# Nanobody replacements against a Micrarchaeota PIN domain protein

Target, a PIN domain-containing protein from a Micrarchaeota archaeon: MYFLDTYAMIEYLRGNRKAEKIIENGDFCTSDYQLMELYYISLREQGENRAEEYFEAFAIAKVSIPERTLKNAMKMRLEFQNKGKNISYVDAIGYAYSLENGMEFVTGDAAFAGLGNVENISR

Starting nanobody, numbered sequentially along the chain: EVQLVESGGGLVQTGGSLRLSCTASGSLELFIALGWYRQVPGTQYELVAGINKAGRTKYEDSVKGRFTISRDNAKNTLYLQMNSLKPEDTGMYYCAGMRKRSVPISWGQGTQVTVSS

A model of the two together, with the target as the first chain:
Amino acid sequence: MYFLDTYAMIEYLRGNRKAEKIIENGDFCTSDYQLMELYYISLREQGENRAEEYFEAFAIAKVSIPERTLKNAMKMRLEFQNKGKNISYVDAIGYAYSLENGMEFVTGDAAFAGLGNVENISR
Amino acid sequence: EVQLVESGGGLVQTGGSLRLSCTASGSLELFIALGWYRQVPGTQYELVAGINKAGRTKYEDSVKGRFTISRDNAKNTLYLQMNSLKPEDTGMYYCAGMRKRSVPISWGQGTQVTVSS
Repeated sequence: MYFLDTYAMIEYLRGNRKAEKIIENGDFCTSDYQLMELYYISLREQGENRAEEYFEAFAIAKVSIPERTLKNAMKMRLEFQNKGKNISYVDAIGYAYSLENGMEFVTGDAAFAGLGNVENISR
Repeated sequence: EVQLVESGGGLVQTGGSLRLSCTASGSLELFIALGWYRQVPGTQYELVAGINKAGRTKYEDSVKGRFTISRDNAKNTLYLQMNSLKPEDTGMYYCAGMRKRSVPISWGQGTQVTVSS
């Protein structure tokens, strides 16, 4: 099972073959936090009609993030920062949820390089 | 192009059951994710239940334990079994799905479910 960060969803929509292969069995999820970022980027770059379509496409795979997961994500973000790695709040949430649920976190951010539960789709 | 057509809606009393069907004009295997949405009058529509190509299911909290999503690829049909129905389940129910290489998602026309006291 894969948890998609915002970059992974965007790369899928752009036709990135690695992202397409990860998504092809439909065994993925994401959250409102990643969808919020997807909507903003799509709105800025392609307008409201397209942003609504992209949001709807991935909203079918949305999961709810427990409060405990949000708190754990912020603890993990601080641990990354203490190691000199700056990750976004949204990435920390996706990573924490992925760990807690035995999922692969799909991202393009090098800050996650070398972690066992991470599928990197950098360009 | 794949069309989705819902059926099985109707009027039922509180505590009753209904089974919704959604038939695809093509192969359900073209969908990487499928789901049932509902729109309660005066609200936005929401995902009630989803099933992915790998067979993993998910449910809105208010329907967990009462509703079951399933699919029959041989019949190209998605099902929603609705048990222990409540008046707050009243609404228009839509079948929808995400296909590989296709945006926007595909939507059916909807089927009305009405749960009386």

All structures and binding effects here are computed and would need experiments to confirm them.

## Trial 1: N52T

Binder N52, in CDR2, hydrogen-bonds to target D27 and the G26 backbone. Under N52T, predicted binding is impaired, so the starting design remains the template, the best design so far. T52 makes no steady contact, and binder K53 loses its backbone bond to target N25. The shorter, branched threonine probably cannot reproduce the amide's bonding geometry.

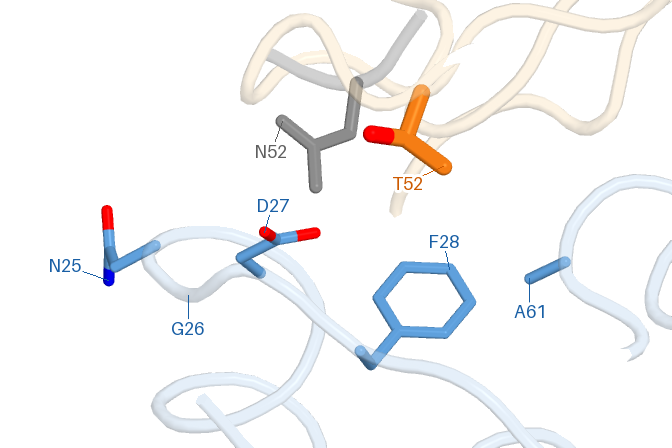
N52T near target N25, G26 and D27, with the old side chain gray, the new one orange and target residues blue. In every panel, a dashed line is a polar contact in that particular model; the discussion ignores those that don't recur across predictions.

## Trial 2: L34I/K53S/P104I

Binder L34 grazes target I60, K53 shares a backbone hydrogen bond with target N25, and P104 rests on target E53. L34I/K53S/P104I yields a binder predicted to grip far less firmly than the template. S53 and I104 lose steady contact, and binder N52 and A54 let go of target D27. A loosened CDR2 may outweigh new CDR3 contacts, though no single replacement can be blamed.

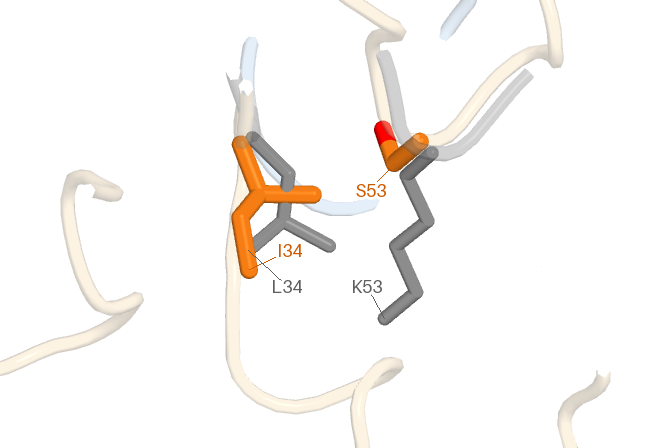
K53S and L34I, with the old binder laid onto the new pose.

## Trial 3: M98L

Binder M98, in CDR3, lies against target Y12, A57 and F58. The M98L variant is modelled as a far worse binder than the template. No reliable bound arrangement emerges, so new contacts cannot be read. Flexible methionine may fit this aromatic patch better than branched leucine, at least with the present neighbors.

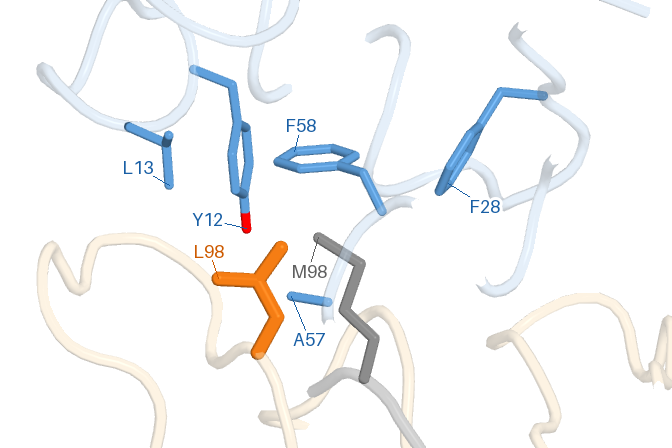
M98L near target Y12, F28, A57 and F58.

## Trial 4: R99P

Binder R99, in CDR3, only brushes target Y12. There is reason to expect that R99P makes binding weaker. The backbones of binder P99 and K100 gain hydrogen bonds to target Y12, while binder A54 leaves target D27. Proline may constrain the loop unfavorably, but the contacts alone do not explain the decline.

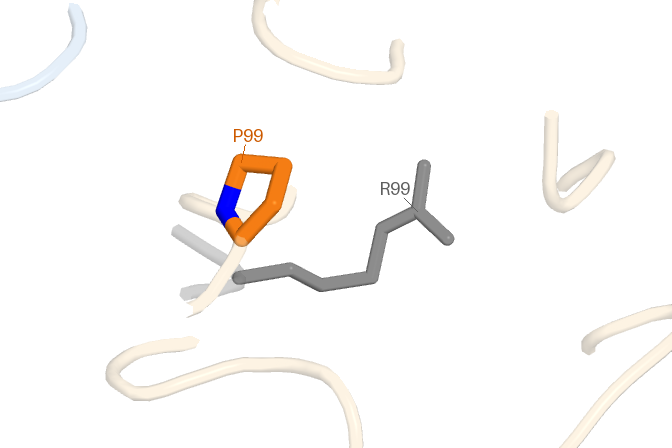
The R99P replacement in close-up.

## Trial 5: I32F/N52G/I105V

Binder I32 touches target F28, N52 bonds to target G26 and D27, and I105 sits on target E56 and A57. Introducing I32F/N52G/I105V sharply lowers predicted affinity. The binder has no dependable placement. Added bulk in CDR1, the missing CDR2 amide and a shorter CDR3 side chain could each contribute.

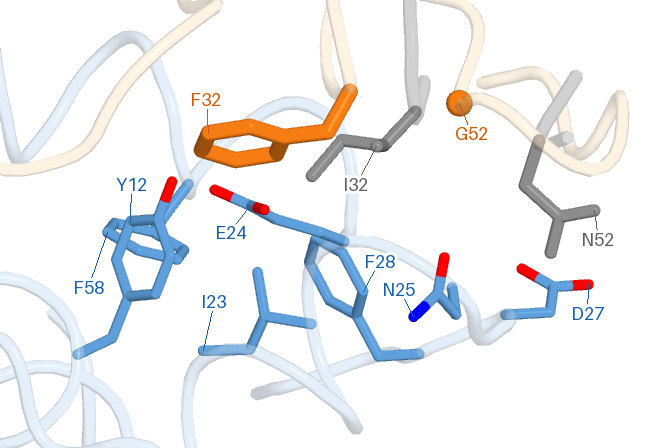
I32F and N52G near target I23, E24, D27 and F28.

## Trial 6: L34W/R56K/K58L

Binder L34 skims target I60, R56 meets target M1 and forms a salt bridge with D27, and K58 bonds to the target backbone at I60 and K62. Computed binding of L34W/R56K/K58L is far weaker than the template's. The complex is too uncertain to interpret. Leucine cannot supply lysine's side-chain hydrogen bonds, and tryptophan may crowd the nanobody's fold.

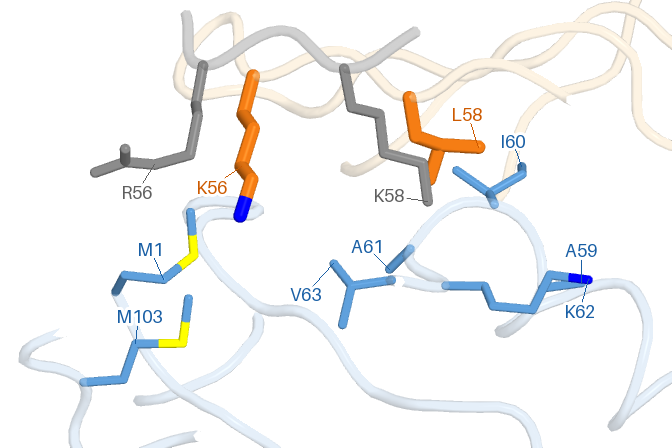
K58L and R56K near target M1, I60 and K62.

## Trial 7: I32L

Binder I32, in CDR1, leans on target F28. Predicted binding under I32L is improved, and this variant becomes the template. L32 reaches target I23, E24 and G26 as well as F28. Binder M98 also meets target F28, although binder K53 loses its backbone bond to target N25. Moving the branch point outward probably lets an equally large hydrophobic side chain fit this surface better.

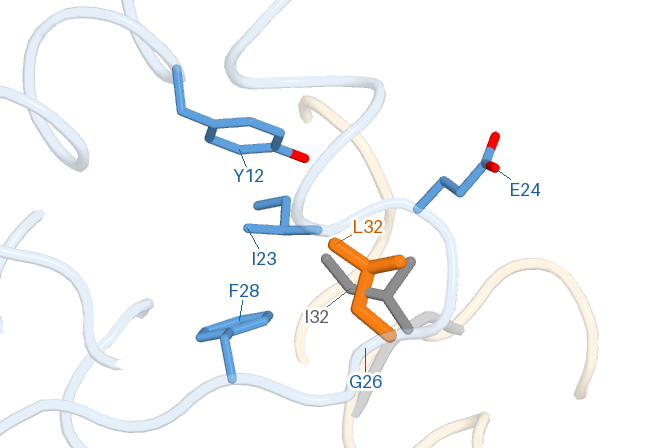
I32L near target I23, E24, G26 and F28.

## Trial 8: M98L

In the new template, binder M98 contacts target F28 and F58. M98L yields a binder expected to grip about as firmly, and it is not carried forward. L98 settles against target A57. The contrast with trial 3 suggests that binder L32 makes position 98 more tolerant, perhaps by supporting the same hydrophobic patch.

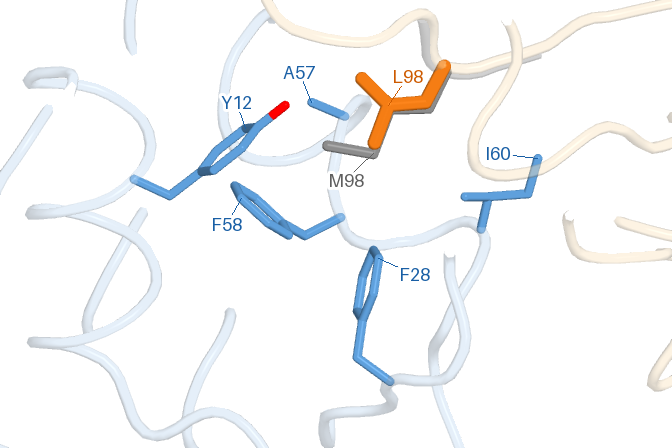
M98L near target F28, A57, F58 and I60.

## Trial 9: A33L/N52T/R99L

Binder A33 touches target I60, N52 bonds to target G26 and D27, and R99 grazes target Y12. The A33L/N52T/R99L variant is predicted to be a worse binder than the template. The binder shifts, with L33 covering target F28, F58 and I60, and T52 trading the amide's bonds for contact with target A61. N52T, unfavorable alone earlier, is a plausible cause but is not isolated here.

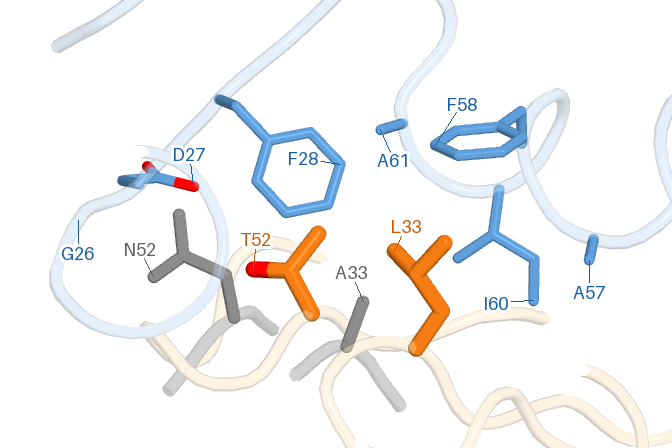
A33L and N52T near target G26, D27, F28 and I60.

## Trial 10: L32G/A96T/G97T

Binder L32 spans target I23, E24, G26 and F28, while binder A96 and G97 scarcely reach target I60. L32G/A96T/G97T is expected to make binding much weaker. No convincing complex forms in the model. Glycine removes leucine's packing surface, and the threonines may crowd the base of CDR3.

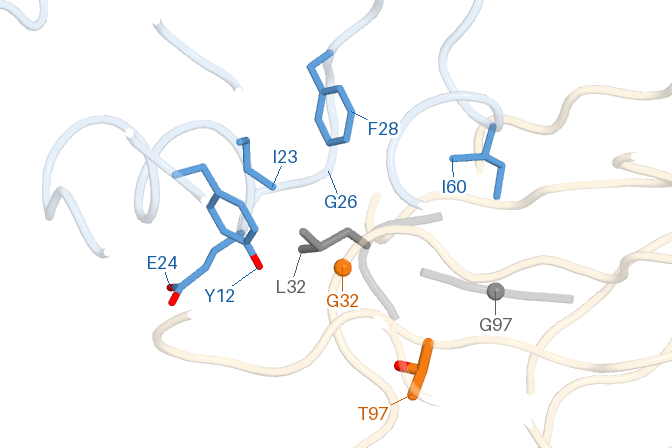
L32G and G97T near target I23, E24, F28 and I60.

## Trial 11: A54S

Binder A54, in CDR2, shares a backbone bond with target N25 and touches D27. Introducing A54S lowers computed affinity. S54 hydrogen-bonds to target D27, but binder N52 and L32 both lose target G26. The hydroxyl seems to rearrange the loop's interactions, gaining bonds at the expense of more useful ones.

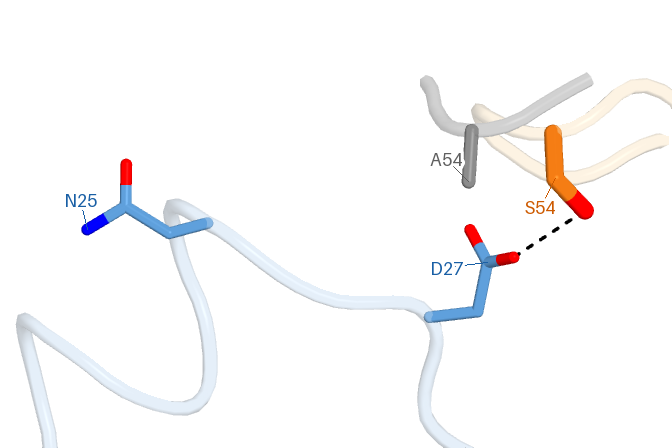
A54S near target N25 and D27.

## Trial 12: A33L/K58N/V103P

Binder A33 rests on target I60, K58 bonds to the target backbone at I60 and K62, and V103 touches target E53 and Y54. Predicted binding of A33L/K58N/V103P is stronger than the template's, and all three replacements are carried forward.

L33 contacts target F28, I60 and A61, N58 keeps the bond to target K62, and P103 has no steady contact. Binder framework residue Y37 gains a bond to the target E56 backbone, while binder L32 leaves target G26 and F28. Fuller hydrophobic packing and a reshaped CDR3 may help, but their contributions cannot be separated.

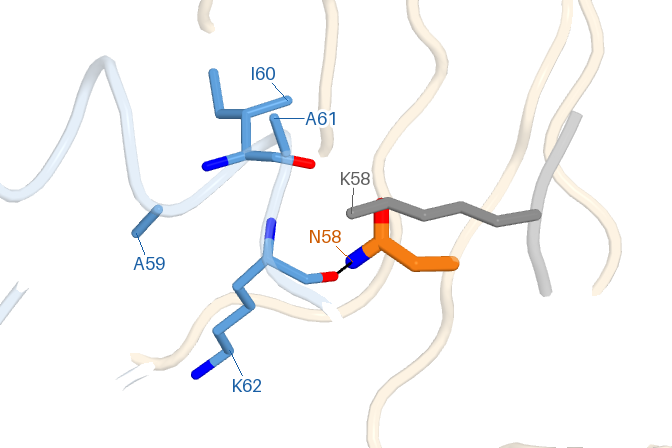
K58N near target A59, I60, A61 and K62.

## Trial 13: G50V

Binder G50, in CDR2, makes only glancing contact with target I60. Under G50V, modelled binding is severely impaired. V50 presses on target I60, but binder Y37 loses target E56, and binder K53 switches its backbone bond from target G26 to N25. The added bulk probably pushes the partners out of their preferred fit.

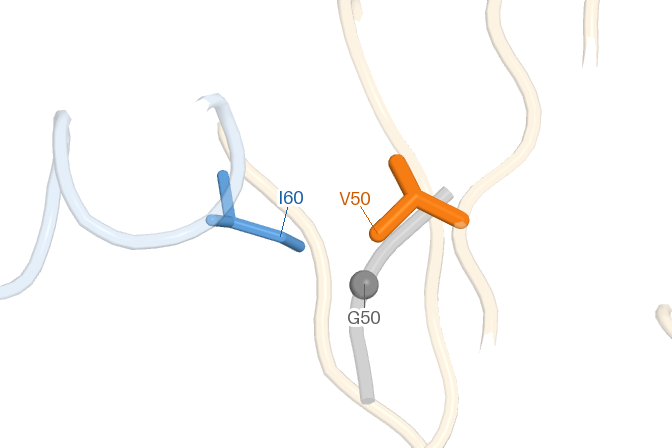
G50V near target I60.

## Trial 14: K53S/R99E/P104I

Binder K53 shares a backbone bond with target G26, R99 has no steady partner, and P104 lies on target E53 and Y54. K53S/R99E/P104I yields a binder predicted to grip less firmly than the template. It shifts, S53 and I104 hold no lasting contact, and E99 just brushes target Y12. Binder I105 and W107 also leave target E56, suggesting a poorer fit along that helix.

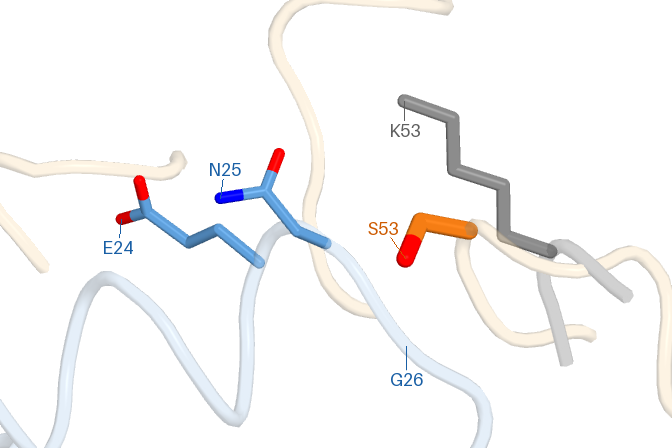
K53S near target E24, N25 and G26.

## Trial 15: L33F

Binder L33, in CDR1, nestles against target F28, I60 and A61. The L33F variant is computed to be a far worse binder than the template. F33 touches the same residues, but binder N52 trades target D27 for G26, and binder K53 loses target G26. The rigid ring may be too large, disturbing neighboring CDR2.

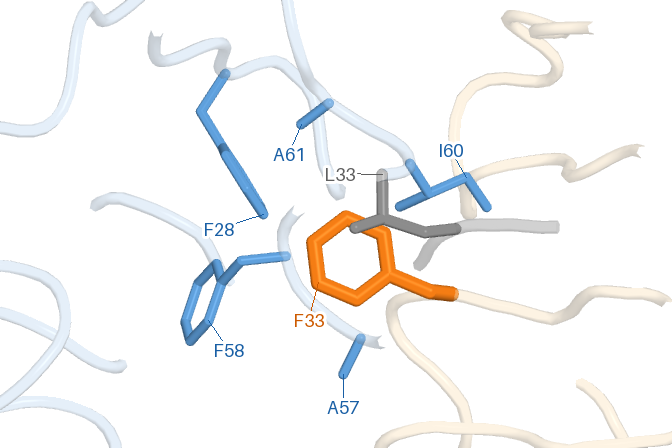
L33F near target F28, I60 and A61.

## Trial 16: L32G/R101M/P104S

Binder L32 touches target E24, and P104 touches target E53 and Y54. Binder R101 lies along target Y12, L13 and G15 and forms a salt bridge with E20. There is reason to expect that L32G/R101M/P104S makes binding far weaker. The binder's position is unresolved. Losing hydrophobic surface, a charge pair and proline's rigidity together probably removes too much support.

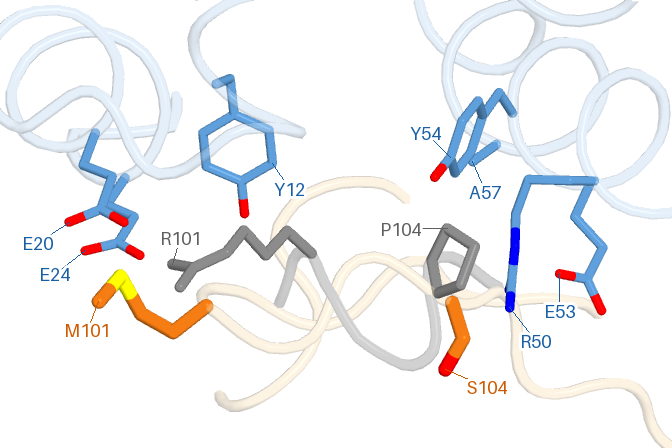
P104S and R101M, laid onto the earlier design's pose, near target Y12, E20, E53 and Y54.

## Trial 17: N52T/K53A/I105V

Binder N52 bonds to target D27, K53 pairs with the target G26 backbone, and I105 covers target E53, E56 and A57. Introducing N52T/K53A/I105V lowers predicted affinity. T52 bonds to target G26, A53 hardly reaches the target, and V105 keeps only target E53. Binder R56 also loses its salt bridge, so a looser hold on target D27 may contribute.

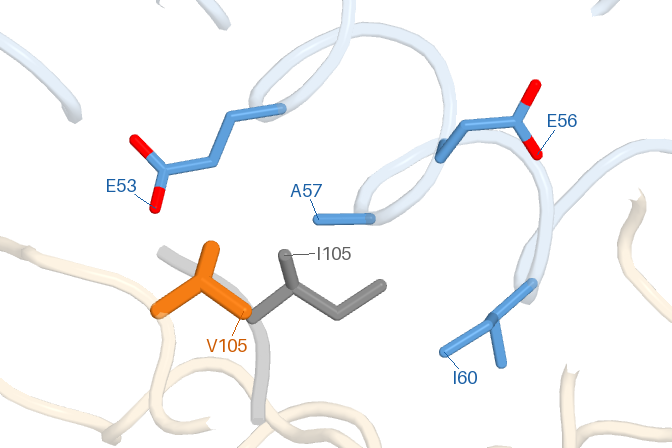
I105V near target E53, E56 and A57.

## Trial 18: A96G

Binder A96, at the base of CDR3, lightly touches target I60. Modelled binding of A96G is weaker than the template's. G96 has no steady contact. Binder L47 and N58 gain contacts with target A59, while binder K53 leaves target G26 and binder P104 leaves target E53. Alanine's methyl group may help indirectly by steadying the loop.

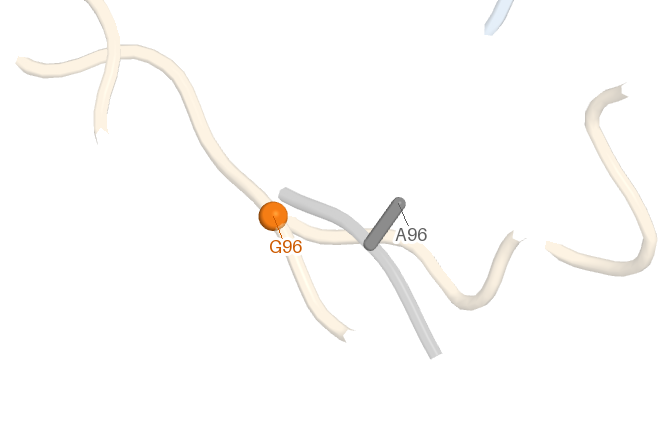
The A96G replacement in close-up.

## Trial 19: G35L

Binder G35, in CDR1, sits just within reach of target I60. Predicted binding under G35L is severely impaired. No trustworthy bound arrangement is found. As at binder position 50, there is probably too little room for a bulky side chain.

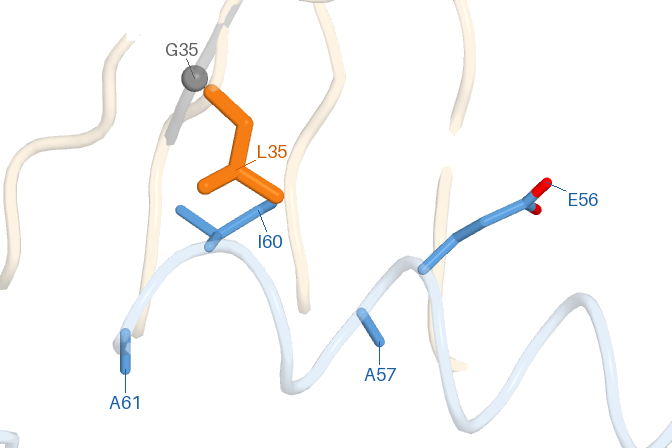
G35L, laid onto the earlier design's pose, near target E56, A57, I60 and A61.

## The final design

The best design is the template from trial 12, carrying I32L/A33L/K58N/V103P. It is predicted to bind far better than the start, with a confidently modelled interface.

Final sequence: EVQLVESGGGLVQTGGSLRLSCTASGSLELFLLLGWYRQVPGTQYELVAGINKAGRTNYEDSVKGRFTISRDNAKNTLYLQMNSLKPEDTGMYYCAGMRKRSPPISWGQGTQVTVSS

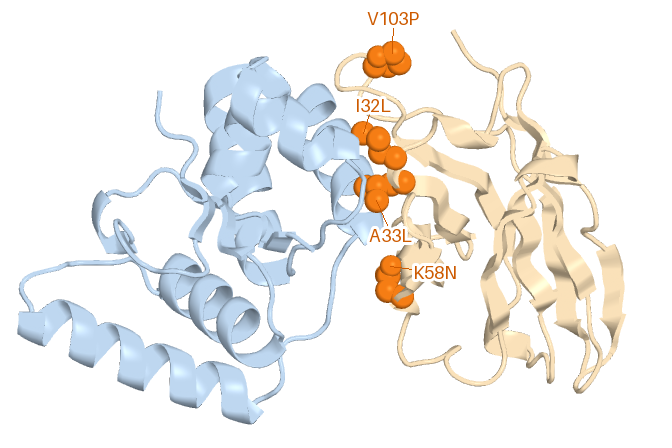
The final complex, with the target pale blue, the binder pale orange and side chains that differ from the start as orange spheres.

## What this target wants

The predictions favor medium-sized aliphatic side chains around target F28 and I60. Leucine at binder position 32 is the only gain isolated to one replacement, and at 33 leucine fares much better than phenylalanine. Methionine suits binder position 98, where leucine is tolerated once L32 is present.

Around this patch, the favored design holds target G26 and D27 through binder N52, R56 and the K53 backbone. Binder R101 pairs with target E20, and binder N58 bonds to the target K62 backbone. Binder Y37, P104, I105 and W107 line the target helix from E53 to A57. Apart from N52, these roles rest on modelled contacts or combined replacements.

The predictions argue against threonine at binder position 52, serine at 54, glycine at 96 and proline at 99. They also favor keeping binder G35 and G50 small, leaving room for target I60.